Reading an antibody interface on thiamin-phosphate pyrophosphorylase

A surface that mixes charged and oily side chains poses a double problem: a binder must cover the hydrocarbon while leaving each charge a partner or access to water. This largely helical site on thiamin-phosphate pyrophosphorylase from Gammaproteobacteria is such a surface, and the binder is an antibody Fv. All structures and binding effects here are computed estimates that experiments would have to confirm.

Target sequence: MYQPDFPSVPFRLGLYPVVDSVTWIERLLAAGVRTLQLRIKDKRDSEVEEHVVAAIALGRKYHARLFINDYWRLAIKHQAYGVHLGQEDLETTDLSAIRNAGLRLGVSTHDDMEN

Starting design: VH: EVQLVQSGAEVKKPGASVKVSCKASGYTFTLFIMYWVRQAPGQGLEWIGEILPISGRTNFNEKFKSRATLTVDTSTSTAYLELSSLRSEDTAVYYCAREGPSDYWGQGTLVTVSS VL: DIQMTQSPSSLSASVGDRVTITCKASQNIGRYLAWFQQKPGKAPKGLIYSADKLASGVPSRFSGSGSGTDFTLTISSLQPEDFATYYCQQFQSNVDTFGQGTKVEIK

This is the structural model for those sequences.
């Protein structure tokens, strides 16, 4: 677990929505949700970049803890609140780059229901 | 490149309405908030309101809420500001701007309200 | 409404000077503050977002700082193209507001 070297999350994380579109990000934020994740599967960085940028902007506007799933290069580039990774993603991710950029890191474990 | 191109200058009489258009290009129109700002001659910037094209959700400066209408046409990537019951103090340059990590602004539309 | 107050309203400076403009919010806005530059007859241009993040293509002589209620825009060495009016904007709430502007003029 890489918690010691990352910025702390100021509030305890519970279960939070995971959605795959900017439309749902906006709907949840407008309804008062303030911790959520954008999870777009099986796309190249170039195909999702605009959606990531748009989601980050909405999350910032609503003061939300918005995590970007998997796309850590885009999360760094566009200064997301944080990035979420599965256990298997840790081996192919530059965790030092994420830490050096000051992003929060959420990691799924084998036996948790945090996803 | 992101471009916001606004409709041309308008001259209106008190009590009329004006509809200013803002045609967007160079990005996915539906994903980003478009906001409107005006600037009276020799004065500062005044935020009017905003619309998110993907949902149609709007927020307004209370000063304008009863007279301003924000709409979008996603098929032409165009945002519209309509301001009704015009008065001489509504004489200003009206700007559209796309909200994001880097804001982009239209060239402005001069609206002159005079007898 | 969150009121934004800029200081000074105007200033005169020479090329090469260090210029500091302040912006004060009527309530805590965290880091949700942007700075814009506007030249006569032109649309505003974004300089700084989230209090201290430089927008793409903005020269490094521009910097922003602050959080909460007190914010600063600094130009470390004023250039001829920097003579303009500067605005702060809060976007903490659903209703954005601008400061009244600070005009930077040639001395």
């Amino acid at each position: 677990m890489y918690q010691p070297d990352f910025p702390s999350v100021p509030f305890r994380l519970g279960l939070y929505p995971v959605v795959d579109s900017v439309t749902w990000i906006e709907r949840l934020l407008a309804a008062g949700v303030r911790t959520l994740q954008l999870r777009i599967k099986d796309k190249r960085d170039s195909e999702v970049e605009e959606h990531v940028v748009a989601a980050i902007a909405l999350g910032r506007k609503y003061h939300a803890r918005l995590f970007i799933n998997d796309y850590w290069r885009l999360a760094i580039k566009h200064q997301a609140y944080g990035v979420h990774l599965g256990q298997e993603d840790l081996e192919t991710t530059d965790l030092s780059a994420i830490r050096n950029a000051g992003l929060r890191l959420g990691v799924s474990t084998h036996d948790d229901m945090e996803n | 490149e992101v471009q916001l191109v606004q409709s041309g200058a308008e001259v209106k009489k008190p009590g009329a309405s004006v509809k200013v258009s803002c045609k967007a290009s160079g990005y996915t129109f539906t994903l980003f908030i478009m906001y409107w700002v005006r600037q009276a001659p020799g004065q500062g910037l005044e935020w009017i309101g905003e619309i998110l094209p993907i949902s149609g959700r709007t927020n307004f400066n209370e000063k304008f809420k009863s007279r301003a209408t924000l709409t979008v046409d996603t098929s032409t990537s165009t945002a519209y500001l309509e301001l009704s019951s015009l008065r001489s103090e509504d004489t200003a340059v009206y700007y559209c701007a796309r909200e994001g990590p880097s804001d982009y602004w239209g060239q402005g539309t001069l609206v002159t309200v005079s007898s | 409404d969150i009121q934004m107050t800029q200081s000074p309203s105007s200033l005169s400076a020479s090329v090469g000077d260090r210029v500091t403009i302040t912006c004060k919010a009527s309530q805590n806005i965290g880091r949700y503050l942007a700075w814009f530059q506007q030249k006569p007859g032109k649309a505003p241009k974004g300089l700084i977002y989230s209090a201290d993040k430089l927008a793409s293509g903005v020269p490094s002589r521009f910097s922003g700082s602050g959080s909460g209620t007190d914010f600063t825009l600094t130009i470390s060495s004023l250039q001829p193209e920097d003579f303009a009016t500067y605005y702060c904007q809060q976007f903490q709430s659903n209703v954005d507001t601008f400061g009244q502007g600070t005009k930077v003029e040639i001395k």

Numbering runs sequentially along each chain, with no antibody scheme applied. Each trial is compared with the working design, the best one so far.

Trial 1. Does the heavy-chain Phe32Tyr variant hold the target more tightly?

Prediction: Seemingly not; its grip loosens greatly. Phe32, in CDR-H1, rests against target Glu50, Val53 and Ala54, whereas the variant finds no reliable binding position. Tyrosine adds only a hydroxyl, which suggests that this spot lacks room or a partner for a polar tip.

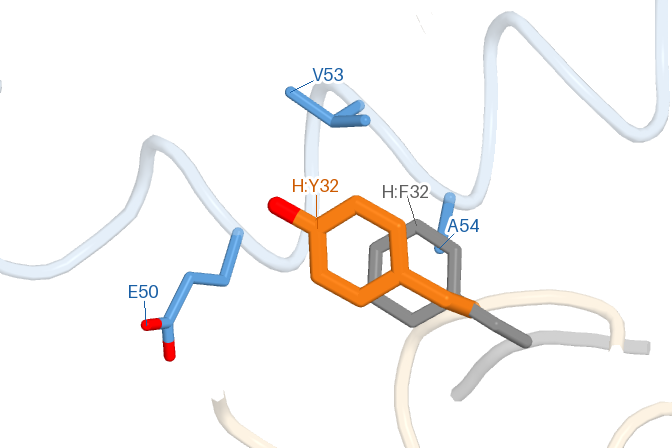
Heavy-chain Phe32Tyr beside target Glu50, Val53 and Ala54, with the old side chain gray, the new one orange and target residues blue. Dashes in these pictures mark polar contacts in a single prediction; the discussion ignores those that don't recur across predictions.

Trial 2. Should heavy-chain Leu31Pro + light-chain Asn94Thr boost binding?

Prediction: No, expect a steep decline. Leu31 covers target Val22, Glu50 and His51, while Asn94 in CDR-L3 only grazes target Lys61 and Tyr62. The variant cannot be placed with confidence. Proline may shorten the reach of CDR-H1 and distort it, though either swap could be responsible.

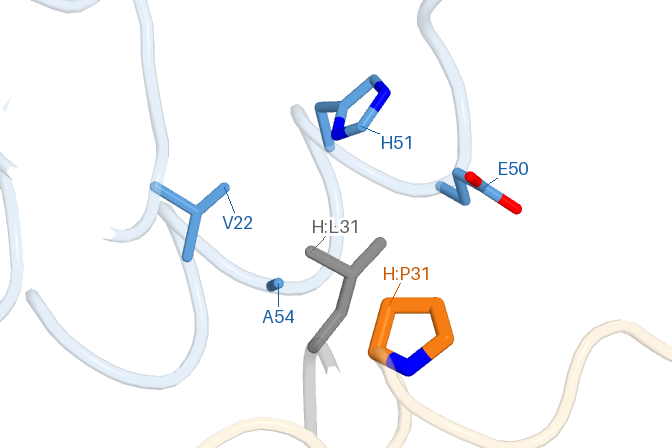
Heavy-chain Leu31Pro with target Val22, Glu50, His51 and Ala54.

Trial 3. Does light-chain Asn94Gln make this a weaker binder?

Prediction: Not weaker; stronger, in fact. Where asparagine skims target Lys61 and Tyr62, glutamine settles against Tyr62. Its extra methylene probably lets the same amide reach the ring. The swap enters the working design.

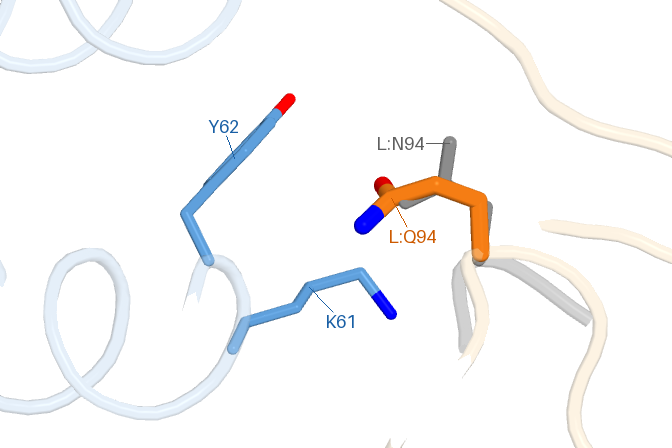
Light-chain Asn94Gln with target Lys61 and Tyr62.

Trial 4. Does heavy-chain Tyr27Ala + Pro101Phe tighten the hold?

Prediction: Seemingly not; it loosens sharply. Position 27 in CDR-H1 brushes target Glu50 either way. In CDR-H3, Pro101 lies on target Val53, but Phe101 lies on Arg60. Heavy-chain Leu31 trades target Glu50 for Ala54, heavy-chain Ser55 gains a hydrogen bond to target Glu26, and light-chain Lys53 leaves target Gln79. The rigid ring may displace the binder, or losing Tyr27 may unsettle its loop.

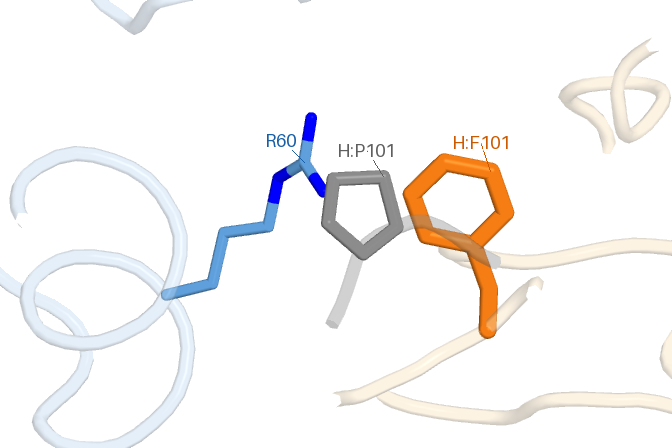
Heavy-chain Pro101Phe with target Arg60, the old binder laid onto the new pose.

Trial 5. Should light-chain Phe91Tyr be expected to boost binding?

Prediction: No, expect a decline. Phe91 in CDR-L3 lightly touches target Arg60, Lys61 and His63, and Tyr91 makes a backbone hydrogen bond to His63. That apparent gain leaves the decline unexplained.

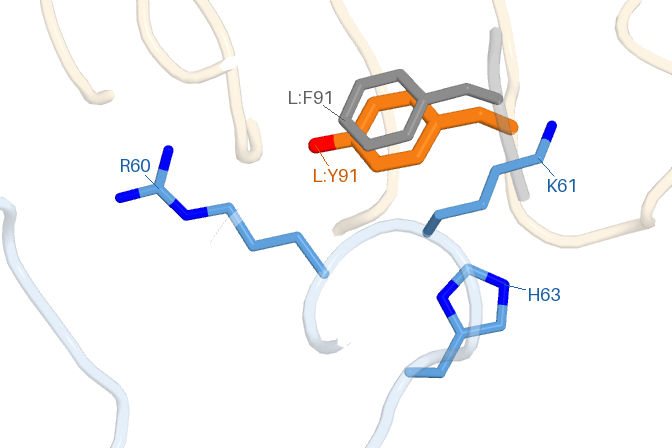
Light-chain Phe91Tyr with target Arg60, Lys61 and His63.

Trial 6. Does heavy-chain Tyr27Arg + Glu50Thr weaken the binder?

Prediction: Yes, it is far weaker, with no dependable pose. Tyr27 has only a glancing contact with target Glu50, but the heavy chain's own Glu50, in CDR-H2, forms a salt bridge with target Lys61. Short, neutral threonine cannot replace that pairing, a plausible cost that cannot be separated from the effect of Tyr27Arg.

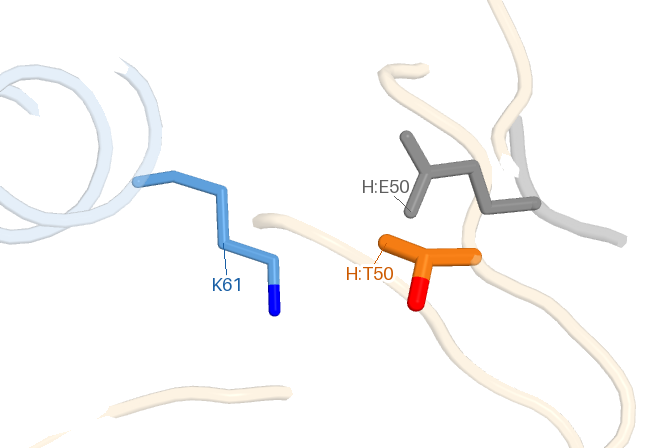
Heavy-chain Glu50Thr with target Lys61.

Trial 7. Does the heavy-chain Thr28Val + Glu99Met variant grip more tightly?

Prediction: Seemingly not; the grip is much looser and the placement uncertain. Thr28 in CDR-H1 hydrogen-bonds to target Glu50 through both backbone and side chain, and Glu99 in CDR-H3 forms a salt bridge with target Lys61. Valine lacks the hydroxyl and methionine the charge, so either loss could matter.

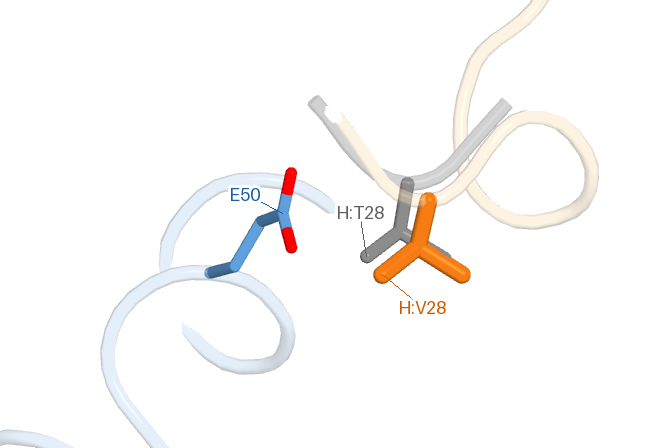
Heavy-chain Thr28Val with target Glu50, the variant laid onto the earlier design's pose.

Trial 8. Should heavy-chain Pro101Leu + light-chain Gln92Tyr boost binding?

Prediction: Yes, a boost is likely. Proline reaches only target Val53, while leucine spreads over Val53, Ile56, Ala57, Arg60 and His78. Tyr92 in CDR-L3 keeps glutamine's packing and backbone hydrogen bond with target His63, and light-chain Ser50 gains a hydrogen bond to target Arg60. Leucine may fit this partly oily patch better than the flat phenylalanine of trial 4, although neither was tried alone. Both swaps join the working design.

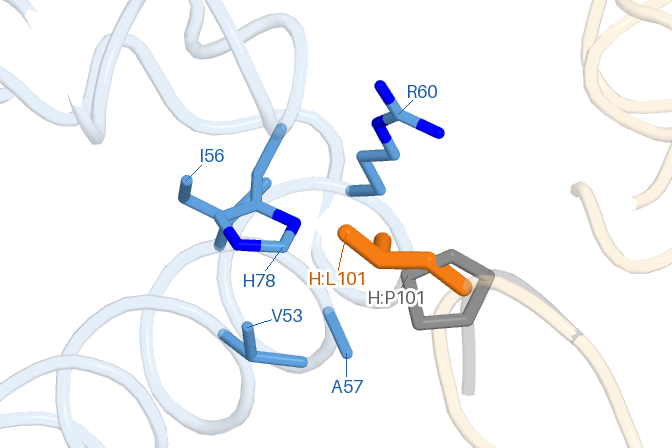
Heavy-chain Pro101Leu with target Val53, Ile56, Ala57, Arg60 and His78.

Trial 9. Is the binder weaker with heavy-chain Leu31Arg + Gly100Tyr?

Prediction: Yes, it is weaker. The binder sits differently, and position 31 leaves target Val22, Glu50 and His51. Arginine instead hydrogen-bonds to target His78 and the Lys77 backbone, and through its own backbone to Arg60. Gly100 in CDR-H3 grazes target Ala57, but Tyr100 makes no lasting contact. The new bonds apparently fail to repay the loss of the original fit.

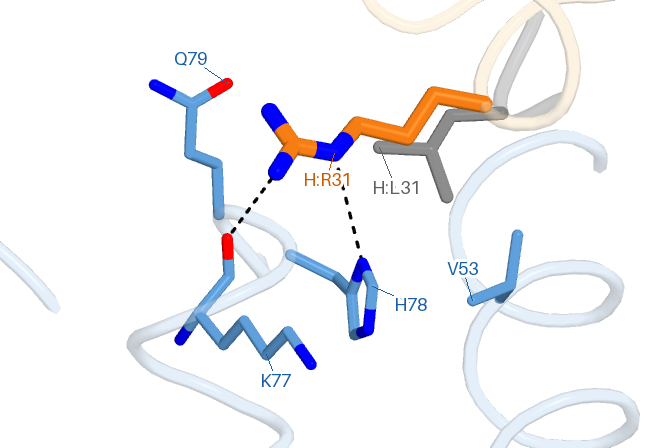
Heavy-chain Leu31Arg with target Val53, Lys77, His78 and Gln79, the old binder laid onto the new pose.

Trial 10. Does heavy-chain Phe32Tyr + light-chain Tyr92Lys give a tighter hold?

Prediction: Seemingly not; the hold is far looser. No credible pose replaces the one with Phe32 on target Glu50, Val53 and Ala54 and Tyr92 on target His63. Phe32Tyr alone had a similar effect in trial 1, so little can be concluded about the lysine.

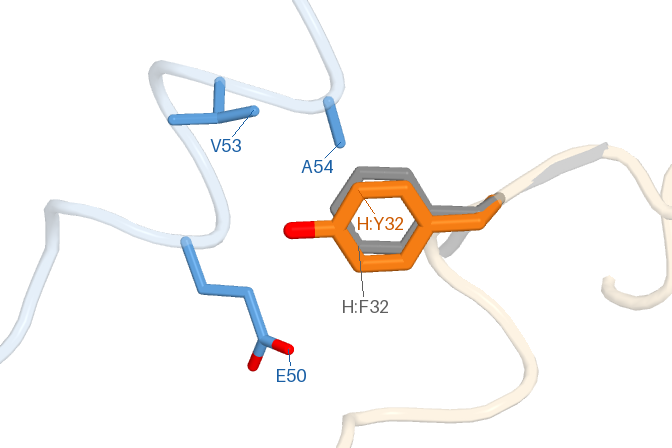
Heavy-chain Phe32Tyr with target Glu50, Val53 and Ala54, the variant laid onto the earlier design's pose.

Trial 11. Is a boost likely from heavy-chain Arg57His + light-chain Ser50Arg?

Prediction: No, expect a large decline, with no settled pose. Arg57 in CDR-H2 pairs with target Glu26 and leans on Ala30, and Ser50 in CDR-L2 hydrogen-bonds to target Arg60. Shorter, mostly neutral histidine would probably lose the salt bridge, while the new arginine could repel Arg60.

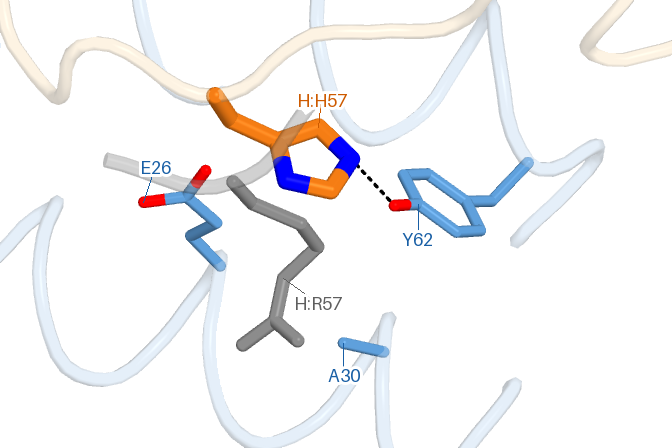
Heavy-chain Arg57His with target Glu26, Ala30 and Tyr62.

Trial 12. Does light-chain Lys53Arg + Gln94Ser make a weaker binder?

Prediction: Not weaker, just about equivalent. In CDR-L2, Arg53 keeps lysine's contact with target Gln79 and adds a hydrogen bond. Gln94, by now only brushing target Lys61 and Tyr62, gives way to a serine that brushes Lys61 alone. A gain and a loss may cancel, or both may be negligible. The working design stays as it is.

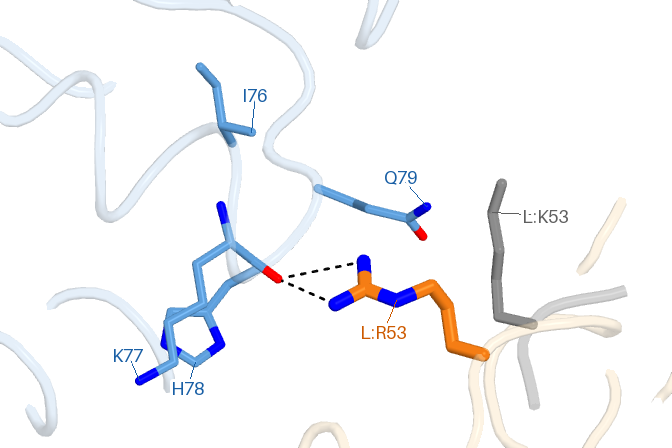
Light-chain Lys53Arg with target Ile76, Lys77, His78 and Gln79.

Trial 13. Does the heavy-chain Ser55Asp + light-chain Tyr49Arg variant hold on more tightly?

Prediction: Seemingly not; its grip drops steeply, and its position is unresolved. Ser55 in CDR-H2 sits just within reach of target Glu26, as framework Tyr49 does of target Arg60 and Gln79. Each swap brings a charge near a like charge, so repulsion is a reasonable guess.

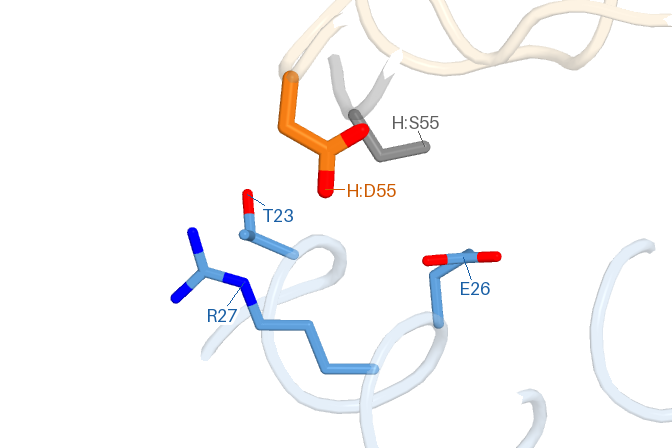
Heavy-chain Ser55Asp with target Thr23, Glu26 and Arg27.

Trial 14. Should heavy-chain Tyr27Ala + Leu52Gln improve binding?

Prediction: No, expect a major decline. Position 27 still skims target Glu50. Leu52 in CDR-H2 contacts target Glu26 and Leu58, but glutamine keeps only Glu26. Heavy-chain Ile33 picks up Leu58, and light-chain Ser50 loses its bond to target Arg60. An amide may suit this spot poorly, though Tyr27Ala, shared with trial 4, is also suspect.

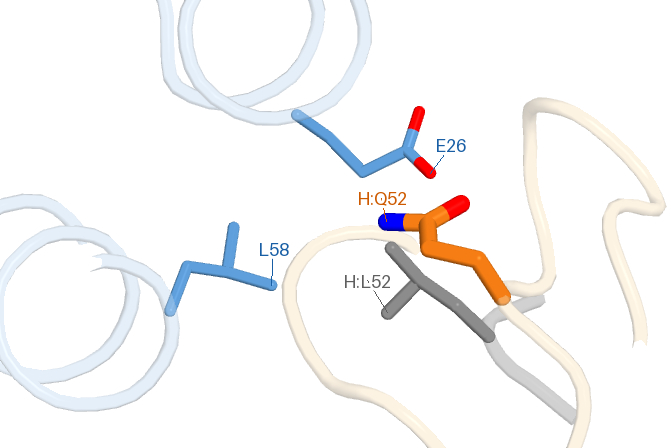
Heavy-chain Leu52Gln with target Glu26 and Leu58.

Trial 15. Does heavy-chain Leu52Val + Glu99Phe leave the binder weaker?

Prediction: Not weaker; it comes out stronger. Valine keeps target Glu26 and cedes Leu58 to heavy-chain Ile33. Glu99, which now scarcely reaches target Lys61, becomes a ring lying against Ala57 and Lys61, probably covering the lysine's hydrocarbon stem. The Leu58 handover also occurs in trial 14, making the ring a tempting explanation, but neither swap is isolated. Both enter the working design.

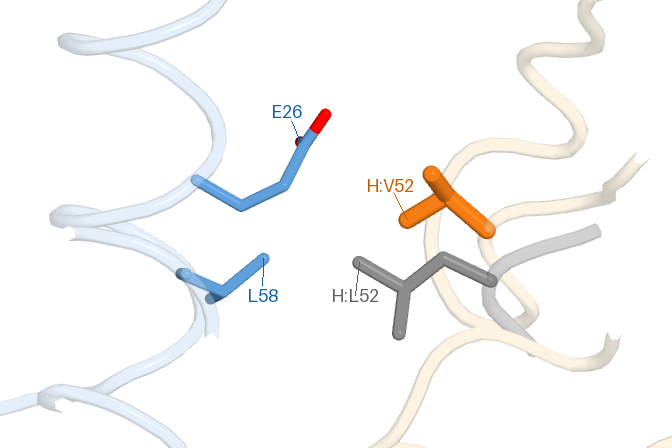
Heavy-chain Leu52Val with target Glu26 and Leu58.

Trial 16. Does heavy-chain Tyr27Asp + Ile33Ala strengthen the grip?

Prediction: Seemingly not; it weakens greatly, and no convincing pose emerges. Ile33 in CDR-H1 covers target Leu58 and Lys61, where alanine would probably leave a gap. Tyr27 lies at the edge of target Glu50, which aspartate could repel.

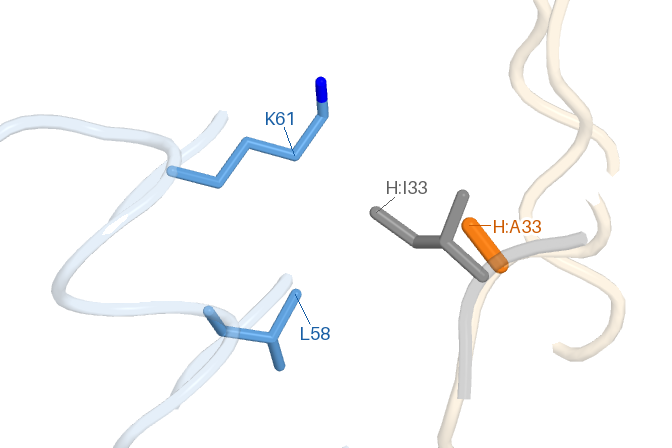
Heavy-chain Ile33Ala with target Leu58 and Lys61, the variant laid onto the earlier design's pose.

The best design overall comes from trial 15 and carries heavy-chain Leu52Val + Glu99Phe + Pro101Leu and light-chain Gln92Tyr + Asn94Gln. It is predicted to bind far better than the starting design, with a confidently modelled interface.

Final design: VH: EVQLVQSGAEVKKPGASVKVSCKASGYTFTLFIMYWVRQAPGQGLEWIGEIVPISGRTNFNEKFKSRATLTVDTSTSTAYLELSSLRSEDTAVYYCARFGLSDYWGQGTLVTVSS VL: DIQMTQSPSSLSASVGDRVTITCKASQNIGRYLAWFQQKPGKAPKGLIYSADKLASGVPSRFSGSGSGTDFTLTISSLQPEDFATYYCQQFYSQVDTFGQGTKVEIK

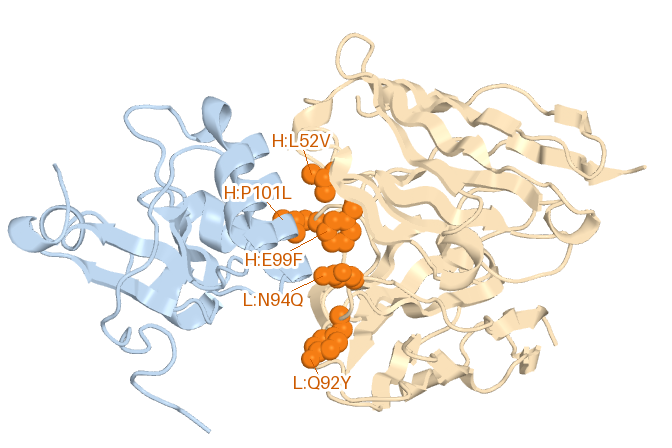
The whole final complex, with the target pale blue, the binder pale orange and the side chains that differ from the start as orange spheres.

For this target, the predictions favor nonpolar side chains along the helix running from target Glu50 to Lys61: heavy-chain Leu31, Phe32, Ile33, Phe99 and Leu101. Heavy-chain Val52 and Ile54 extend that cover to target Glu26 and Thr23. Target charges keep polar partners on the heavy chain, with Thr28 meeting target Glu50, Glu50 meeting target Lys61, and Arg57 meeting target Glu26. On the light chain, Tyr32 and Tyr92 flank target His63, Lys53 meets target Gln79, and glutamine is favored over asparagine at position 94.

The predictions argue most directly against adding a hydroxyl to heavy-chain Phe32 or light-chain Phe91. Paired swaps suggest, less firmly, that a designer should avoid putting like charges together, removing those polar partners, shrinking heavy-chain Ile33, or replacing heavy-chain Leu31 or Tyr27, even though Tyr27 hardly meets the target.